Interviewer: The target is an SRPBCC family protein from Methylophilaceae.

Target sequence: MKCSLLIASMLISTTFNVFADEAKNLKVHEEISIDAPSVKVWEKVNNFNDLGAWHPAVKTTEIVKGENNKVGAERLLTLQDGGTIKEKLLKYNAKAKTFKYSIIEGVLPVTSYASSVTVKQVGKNKSIVVWDGTFKRKDTSATPAEGQDDATAVKVITSVYRGGLDNLKKISE

Starting nanobody, numbered sequentially like the target: EVQLVESGGGLVQAGESLRLSCAASGSIFGANVPGWYRQPPGKQREGVAAIYTLGVTDYAESVKGRFAISKANAKNTVYLQMNSLRPEDTAVYYCKVAIGKTGYWGQGTQVTVSS

A model of the two together, with the target as the first chain:
Amino acid sequence: MKCSLLIASMLISTTFNVFADEAKNLKVHEEISIDAPSVKVWEKVNNFNDLGAWHPAVKTTEIVKGENNKVGAERLLTLQDGGTIKEKLLKYNAKAKTFKYSIIEGVLPVTSYASSVTVKQVGKNKSIVVWDGTFKRKDTSATPAEGQDDATAVKVITSVYRGGLDNLKKISE
Amino acid sequence: EVQLVESGGGLVQAGESLRLSCAASGSIFGANVPGWYRQPPGKQREGVAAIYTLGVTDYAESVKGRFAISKANAKNTVYLQMNSLRPEDTAVYYCKVAIGKTGYWGQGTQVTVSS
């Protein structure tokens, strides 16, 4: 009967199916409480052209397109280790003490990255700073390379947000 | 071809320090995540430390506070500073970097900590 040989061949053919891990929309949310008025905290984070004023991993910041603190401005970050990140300002509201930005390109293990920083007044001399990010892993293929997967994306962005927020608290209090 | 060369291993007494170095044959550490692994006698290889962009580091719980990973991109070198060494830190230490989906390993350097 022809079925025995065809069944064996079909079983061999079907052994190569691998279900891929689809690139998910990932989120990181970090907060810090700072014993200072929101106006003073905002003054330290409100300059799109100077992320290094409060984030210790950033050596220099330069506006390379557009006008500082206006939507559409692009900044080039040079990191302490020599890596670079180029980012675009998406929203800026000084009255609400918030801005939003995206990554155009750079060394972080993410793609489709958008983020916001918001400074909230919660008492006379107390603020909360919120740093939110949404992104996908950098290697969006079915089997991401080590160091470019979901776990790495979340770990690195979380550490970046904590490092910046911890230092912001230190220099604001 | 990517080559990784470890150095700095040896025999030390408990409580002492060693600094391991891993030199790469090319400029590969900017966008890639180098790390240190170790294989204790009779055990599986385990992760020790990794360094990401922006100076983000990750450590095995057993070495937190004692070991520090760093890199010098201009020298194509990754370091592992190992302080307050204990006999249980005895292992062959390996440098690794993943480039794309390929992992590259050094040959390993022996660290022996005597009590």

Designer: However plausible they seem, all structures and binding effects here are computed, not measured.

Interviewer: The first trial is p.Asp58Glu. The binder's Asp58, in CDR2, rests against the target's Lys155 and forms a salt bridge with it. Is the edit likely to strengthen binding?

Designer: No, it is probably neutral, so the starting nanobody remains the working design. The pose shifts, and Glu58 still touches Lys155 but loses the bridge. Keeping a negative charge nearby may be enough.

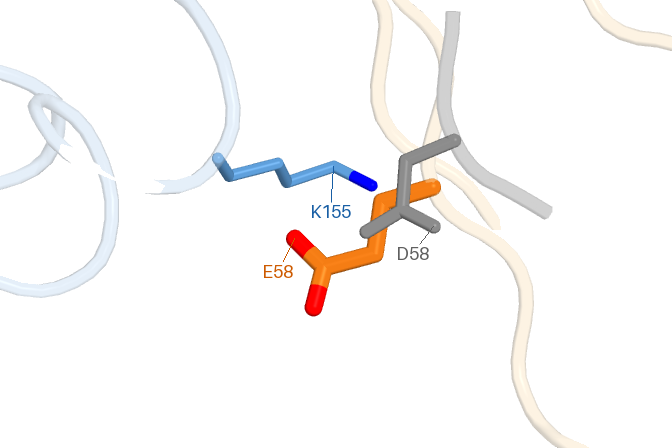
The p.Asp58Glu edit beside target Lys155, with the old side chain gray, the new one orange and target residues blue. These views use one predicted model apiece and draw its polar contacts as dashes; the text follows the consensus of the predictions, so the two can differ.

Interviewer: The binder's Leu54, also in CDR2, nestles among the target's Ala57, Leu79, Leu108 and Val160. Does binding get worse or better with p.Leu54Gly?

Designer: Worse, most likely, and no reliable pose emerges. Glycine has no side chain to cover that hydrophobic patch, and it may also loosen the loop.

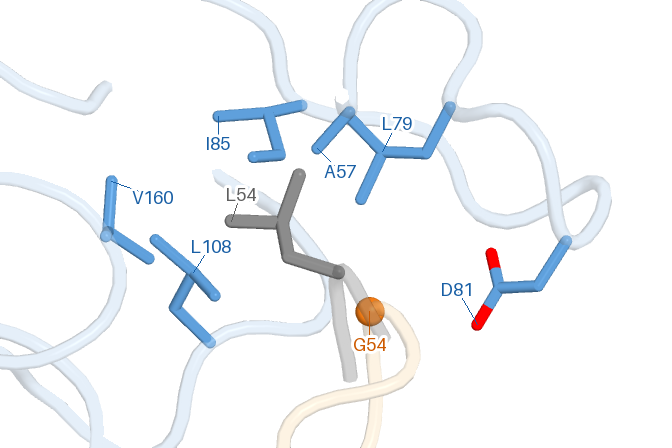
The p.Leu54Gly edit amid target Ala57, Leu79, Leu108 and Val160.

Interviewer: Next is p.Tyr52Arg/p.Leu54Phe/p.Gly100Val. Besides Leu54, it replaces the binder's Tyr52, which lies against Thr152, Lys155 and Val156 on a target helix, and CDR3's Gly100, which grazes the target's Ala145 and Glu146. True or false: this variant binds less tightly than the working design.

Designer: True, it is predicted to bind less tightly, and its placement is uncertain. Arginine could be repelled by Lys155, or phenylalanine could crowd the patch, but the edits cannot be separated.

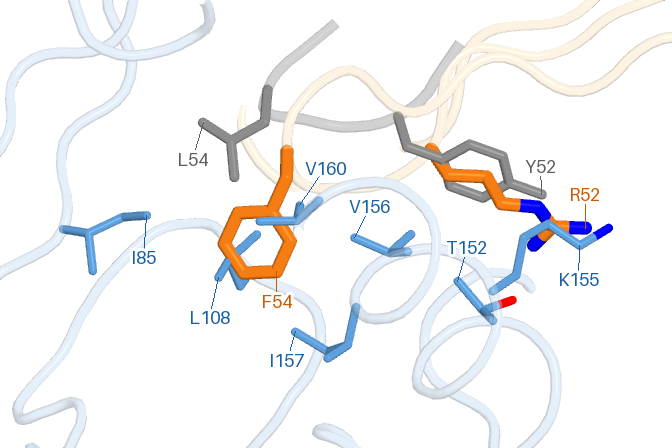
The p.Leu54Phe/p.Tyr52Arg edits, laid onto the earlier pose, near target Leu108, Lys155, Val156 and Val160.

Interviewer: The binder's Gly55 only brushes the target's Asp81. Could p.Gly55Lys give a tighter hold?

Designer: No, the predicted hold stays similar, and the edit is not kept. Lys55 finds no lasting partner on the target, so its charge presumably adds little.

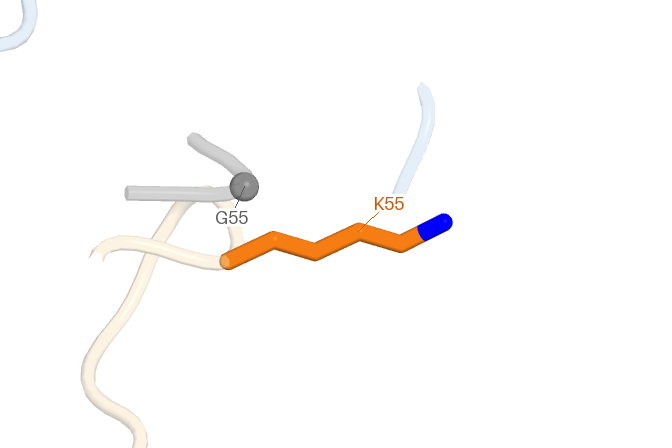
The p.Gly55Lys edit, with no target residue close enough to draw.

Interviewer: In p.Asp58Tyr/p.Ala98Asn/p.Gly100Ala, the binder changes its bridging partner for target Lys155 and two CDR3 residues that skim target Glu146. Does that reduce its hold?

Designer: Yes, the modelled hold is reduced, with no dependable pose. Losing the acid could matter, as could larger side chains near Glu146, but no single edit can be blamed.

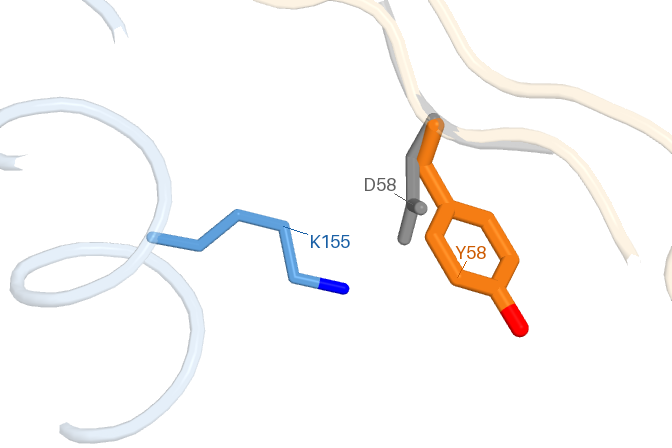
The p.Asp58Tyr edit, laid onto the earlier pose, beside target Lys155.

Interviewer: The binder's Phe29, in CDR1, has no consistent contact with the target. Is p.Phe29Val likely to strengthen binding?

Designer: Yes, likely, and it enters the working design. Val29 merely grazes the target's Gly83, but the binder's Asn32 now hydrogen-bonds to the target's Glu146 backbone and to Gln148, which it also leans on. The smaller residue may let CDR1 settle differently, making the benefit indirect.

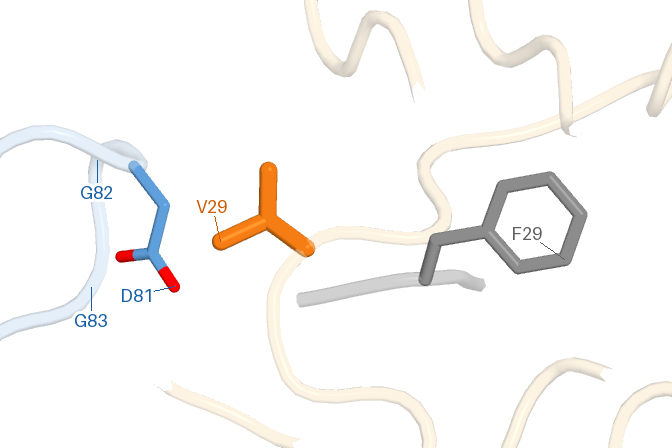
The p.Phe29Val edit near target Asp81, Gly82 and Gly83.

Interviewer: Binder Leu54 still sits among target Ala57, Leu79, Leu108 and Val160. Can you tell me whether binding gets worse or better with the p.Leu54Val variant?

Designer: Better, most likely, so it is carried forward. Val54 gives up Ala57 but keeps the other three, and its backbone hydrogen-bonds to the target's Asp81. The binder's Thr53 also gains contact with target Leu108. Unlike glycine, valine still covers the patch, and being shorter than leucine may let the loop sit closer.

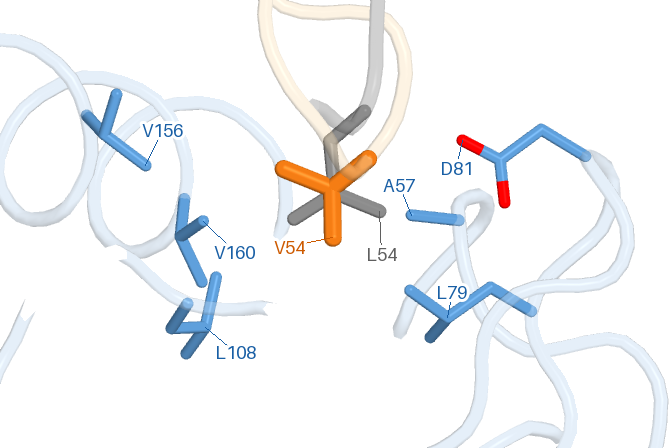
The p.Leu54Val edit with target Ala57, Leu79, Asp81, Leu108 and Val160.

Interviewer: The binder's Tyr52 lies on target Thr152, Lys155 and Val156. True or false: p.Tyr52Phe binds less tightly than the working design.

Designer: False; predicted binding is roughly equal, and tyrosine stays. Phe52 touches the same residues, suggesting that the ring does the work and the hydroxyl is dispensable.

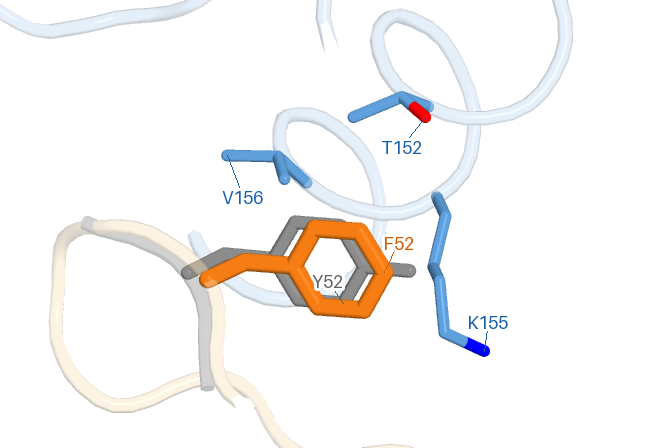
The p.Tyr52Phe edit against target Thr152, Lys155 and Val156.

Interviewer: In this working design, binder Asp58 still pairs with target Lys155. Could p.Asp58Glu tighten the hold here?

Designer: No, the computed hold stays similar, and aspartate remains. Glu58 preserves the salt bridge this time, while the binder's Val56 loses contact with target Val156. Either acid seems to serve.

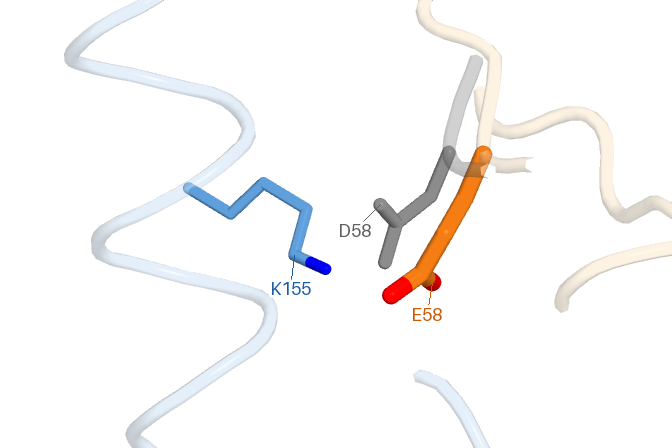
The p.Asp58Glu edit next to target Lys155.

Interviewer: Now comes p.Tyr52Phe/p.Thr53Pro/p.Gly55Ser/p.Gly103Lys. The binder's Tyr52 lies on the target helix, Thr53 meets target Val107 and Leu108, Gly55 brushes target Asp81, and CDR3's Gly103 has no steady partner. Does this reduce the hold?

Designer: No, the predicted hold becomes firmer, and all four edits are kept. Phe52 retains the helix contacts, Pro53 touches just Val107, the Ser55 backbone hydrogen-bonds to Asp81, and Lys103 just reaches the target's Glu146. Proline may stiffen CDR2, and lysine suits an acidic neighbor. Since p.Tyr52Phe alone looks neutral, the gain probably involves the others, though none is isolated.

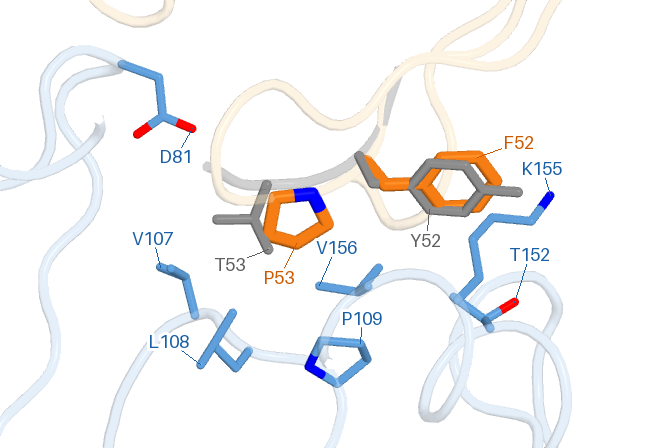
The p.Thr53Pro/p.Tyr52Phe edits near target Val107, Leu108, Thr152, Lys155 and Val156.

Interviewer: The binder's Asn32 bonds to the target's Glu146 backbone and Gln148, Pro53 rests on target Val107, and Lys103 grazes Glu146. Is p.Asn32Ser/p.Pro53Ser/p.Lys103Gly likely to strengthen binding?

Designer: No, it probably weakens it. Ser32 keeps only the Gln148 bond, Gly103 has no stable contact, and the binder's Ser55 loses its bond to target Asp81. Ser53 still touches Val107 and adds a hydrogen bond to its backbone, but that apparently cannot offset the combined losses.

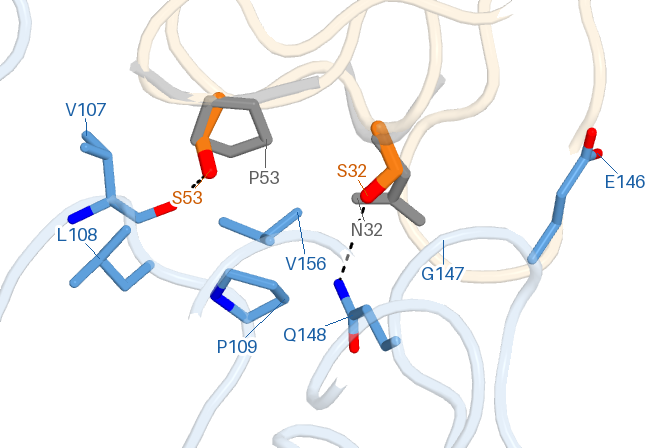
The p.Pro53Ser/p.Asn32Ser edits near target Val107, Glu146, Gly147 and Gln148.

Interviewer: The binder's Pro34 has no regular target contact, and its Ser55 backbone bonds to target Asp81. Its Lys101, in CDR3, hydrogen-bonds to Ser141 and Thr143 in a target loop and touches Ala145. Does binding get worse or better with p.Pro34Leu/p.Ser55Asn/p.Lys101Arg?

Designer: Better, most likely, and this becomes the working design. Arg101 forms a salt bridge with target Asp139 while bonding to Ser141 and the Thr143 backbone. Leu34 has no steady partner, and Asn55 only skims Asp81, which now forms a salt bridge with the binder's framework Lys71. Binder Asn32 gains target Gly147, while binder Phe52 loses target Lys155. Arginine's broad charged tip plausibly suits this polar loop, but the credit belongs to the set.

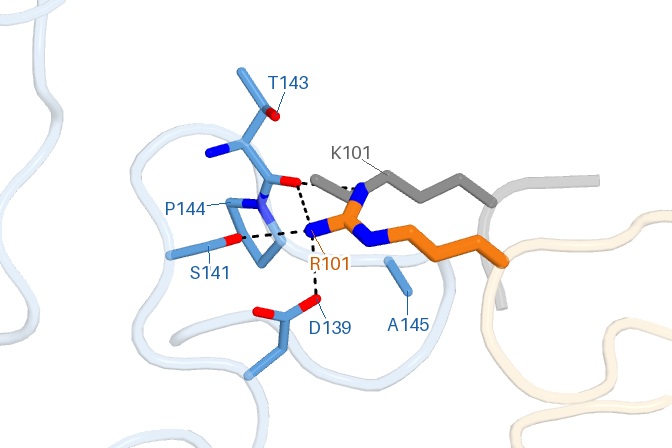
The p.Lys101Arg edit with target Asp139, Ser141, Thr143 and Ala145.

Interviewer: Binder Asp58 again lies against target Lys155 and pairs with its charge. True or false: p.Asp58Glu binds less tightly than this working design.

Designer: False; modelled binding is roughly equal, so nothing changes. Glu58 keeps the bridge with less packing, and binder Phe52 regains Lys155. The acid's length again seems unimportant.

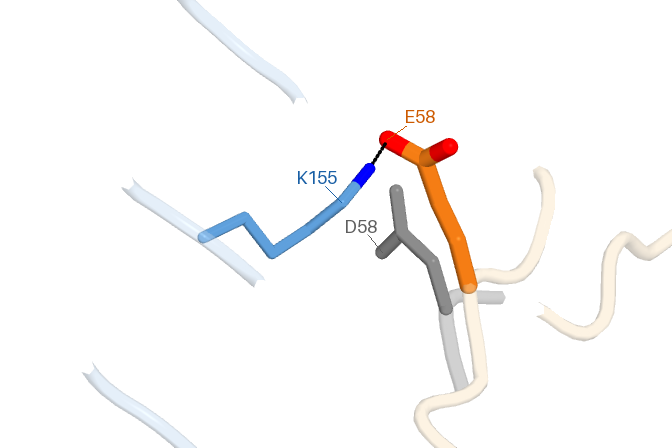
The p.Asp58Glu edit alongside target Lys155.

Interviewer: Consider p.Gly30Tyr/p.Asn32Asp/p.Asp58Asn/p.Lys103Thr. The binder's Gly30 brushes target Val107, and Asn32 grips target Glu146, Gly147 and Gln148. Binder Asp58 and Lys103 form salt bridges with target Lys155 and Glu146, respectively. Could these edits give a tighter hold?

Designer: No, a looser hold is predicted. Tyr30 settles on Val107, and Asp32 pairs with target Lys138 but loses asparagine's hydrogen bonds. Asn58 and Thr103 forfeit both existing salt bridges, and CDR2 loses contacts with target Asp81, Val156 and Ser159. Despite new contacts near Gly147 and Gln148, the losses together seem to dominate.

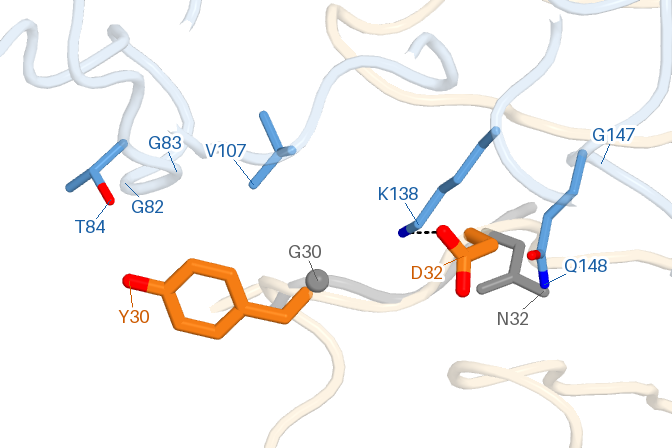
The p.Asn32Asp/p.Gly30Tyr edits near target Val107, Lys138, Gly147 and Gln148.

Interviewer: Then there is p.Asn32Tyr/p.Val33Ile/p.Phe52Val/p.Val54Leu. Alongside Asn32's loop bonds, the binder's Val33 touches target Glu146, Phe52 covers target Thr152 and Val156, and Val54 fills the hydrophobic patch while bonding to target Asp81. Does this reduce the hold?

Designer: Yes, the computed hold is greatly reduced. Tyr32 spreads over target Pro109, Lys138, Gly147 and Gln148 without the old hydrogen bonds, and Ile33 adds Gly147. Val52 keeps its partners, while Leu54 loses the Asp81 bond. Other binder contacts with target Val107, Ser141 and Ser159 vanish, though binder Gly100 gains a bond to Gln148. Added bulk may unseat the loops, but the individual contributions are unknown.

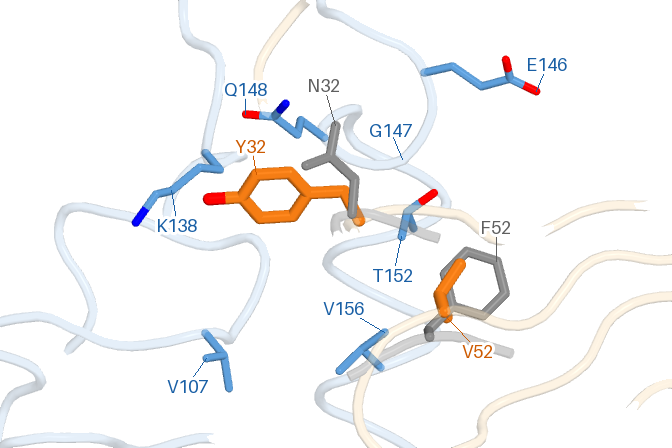
The p.Asn32Tyr/p.Phe52Val edits near target Lys138, Gly147, Gln148, Thr152 and Val156.

Interviewer: The binder's Arg101 engages target Asp139, Ser141 and Thr143. Is p.Arg101Ile likely to strengthen binding?

Designer: No, it probably weakens it. The pose shifts, and Ile101 hardly reaches target Ala145. Isoleucine offers neither charge nor side-chain hydrogen bonds, which this loop appears to reward.

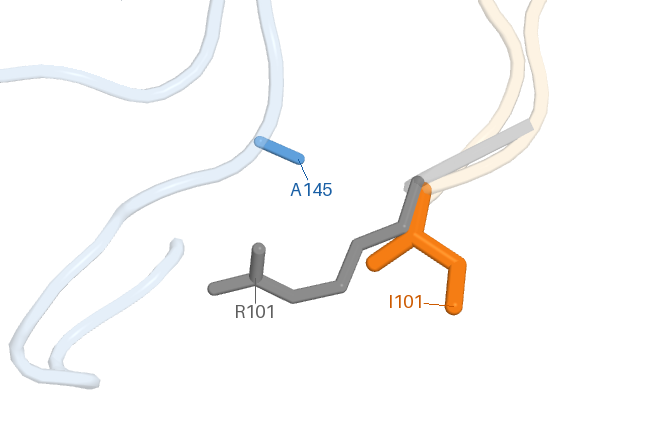
The p.Arg101Ile edit near target Ala145, with the old binder laid onto the new pose.

Interviewer: The binder's Asn32 bonds to the target's Glu146 backbone and Gln148, and also touches Gly147. With the p.Asn32Thr variant, does binding to the target get worse or better?

Designer: Worse, most likely. Thr32 keeps the backbone bond and still leans on Gln148, but loses the Gln148 hydrogen bond and the Gly147 contact, while binder Arg101 picks up target Ala145. Asparagine's longer amide seems better able to reach both bonding partners.

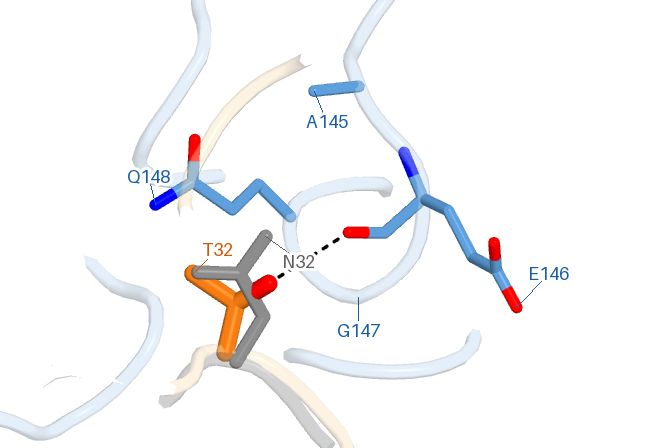
The p.Asn32Thr edit beside target Glu146, Gly147 and Gln148.

Interviewer: Take p.Pro53Met/p.Val56Asn/p.Arg101Leu/p.Lys103His. The binder's Pro53 touches target Val107, and Val56 lies on target Lys155, Val156 and Ser159. Binder Arg101 and Lys103 pair with target Asp139 and Glu146, respectively. True or false: this variant binds less tightly than the working design.

Designer: True, it is expected to bind far less tightly, with no trustworthy pose. Removing two positive charges that face an acidic loop while altering CDR2's nonpolar contacts is a plausible cause, though the edits cannot be weighed separately.

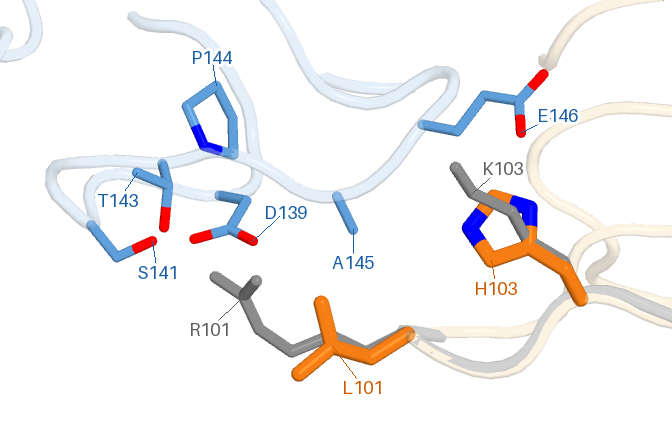
The p.Arg101Leu/p.Lys103His edits, laid onto the earlier pose, near target Asp139, Ser141, Thr143 and Glu146.

Interviewer: Which design is best overall?

Designer: The working design, carrying p.Phe29Val/p.Pro34Leu/p.Tyr52Phe/p.Thr53Pro/p.Leu54Val/p.Gly55Asn/p.Lys101Arg/p.Gly103Lys. It is predicted to bind far better than the start, with a confidently modelled interface.

Its sequence is: EVQLVESGGGLVQAGESLRLSCAASGSIVGANVLGWYRQPPGKQREGVAAIFPVNVTDYAESVKGRFAISKANAKNTVYLQMNSLRPEDTAVYYCKVAIGRTKYWGQGTQVTVSS

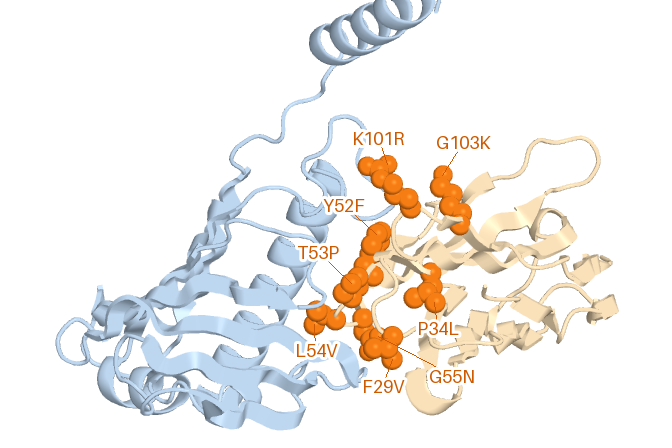
The final complex, with the target pale blue, the binder pale orange and side chains that differ from the start as orange spheres.

Interviewer: What does this target want from a binder?

Designer: The predictions favor compact hydrophobic packing flanked by matched polar partners. In CDR2, valine at binder position 54 suits the target's Leu79, Leu108 and Val160 better than leucine does. Either phenylalanine or tyrosine serves at 52, against the target helix, and either acid at 58, facing target Lys155. Binder Pro53 and Val56 complete that surface, while framework Lys71 and Asn73 engage target Asp81.

On the target loop from Asp139 to Gln148, the predictions favor positive charges and hydrogen bonds. Binder Arg101 meets Asp139, binder Tyr37, Lys96 and Lys103 meet Glu146, and binder Asn32 spans the Glu146 backbone and Gln148, apparently helped by valine at 29.

They disfavor glycine at 54, threonine at 32 and isoleucine at 101. Removing the binder's salt bridges or adding bulk at 32 also looks unwise, although that evidence comes from combined edits.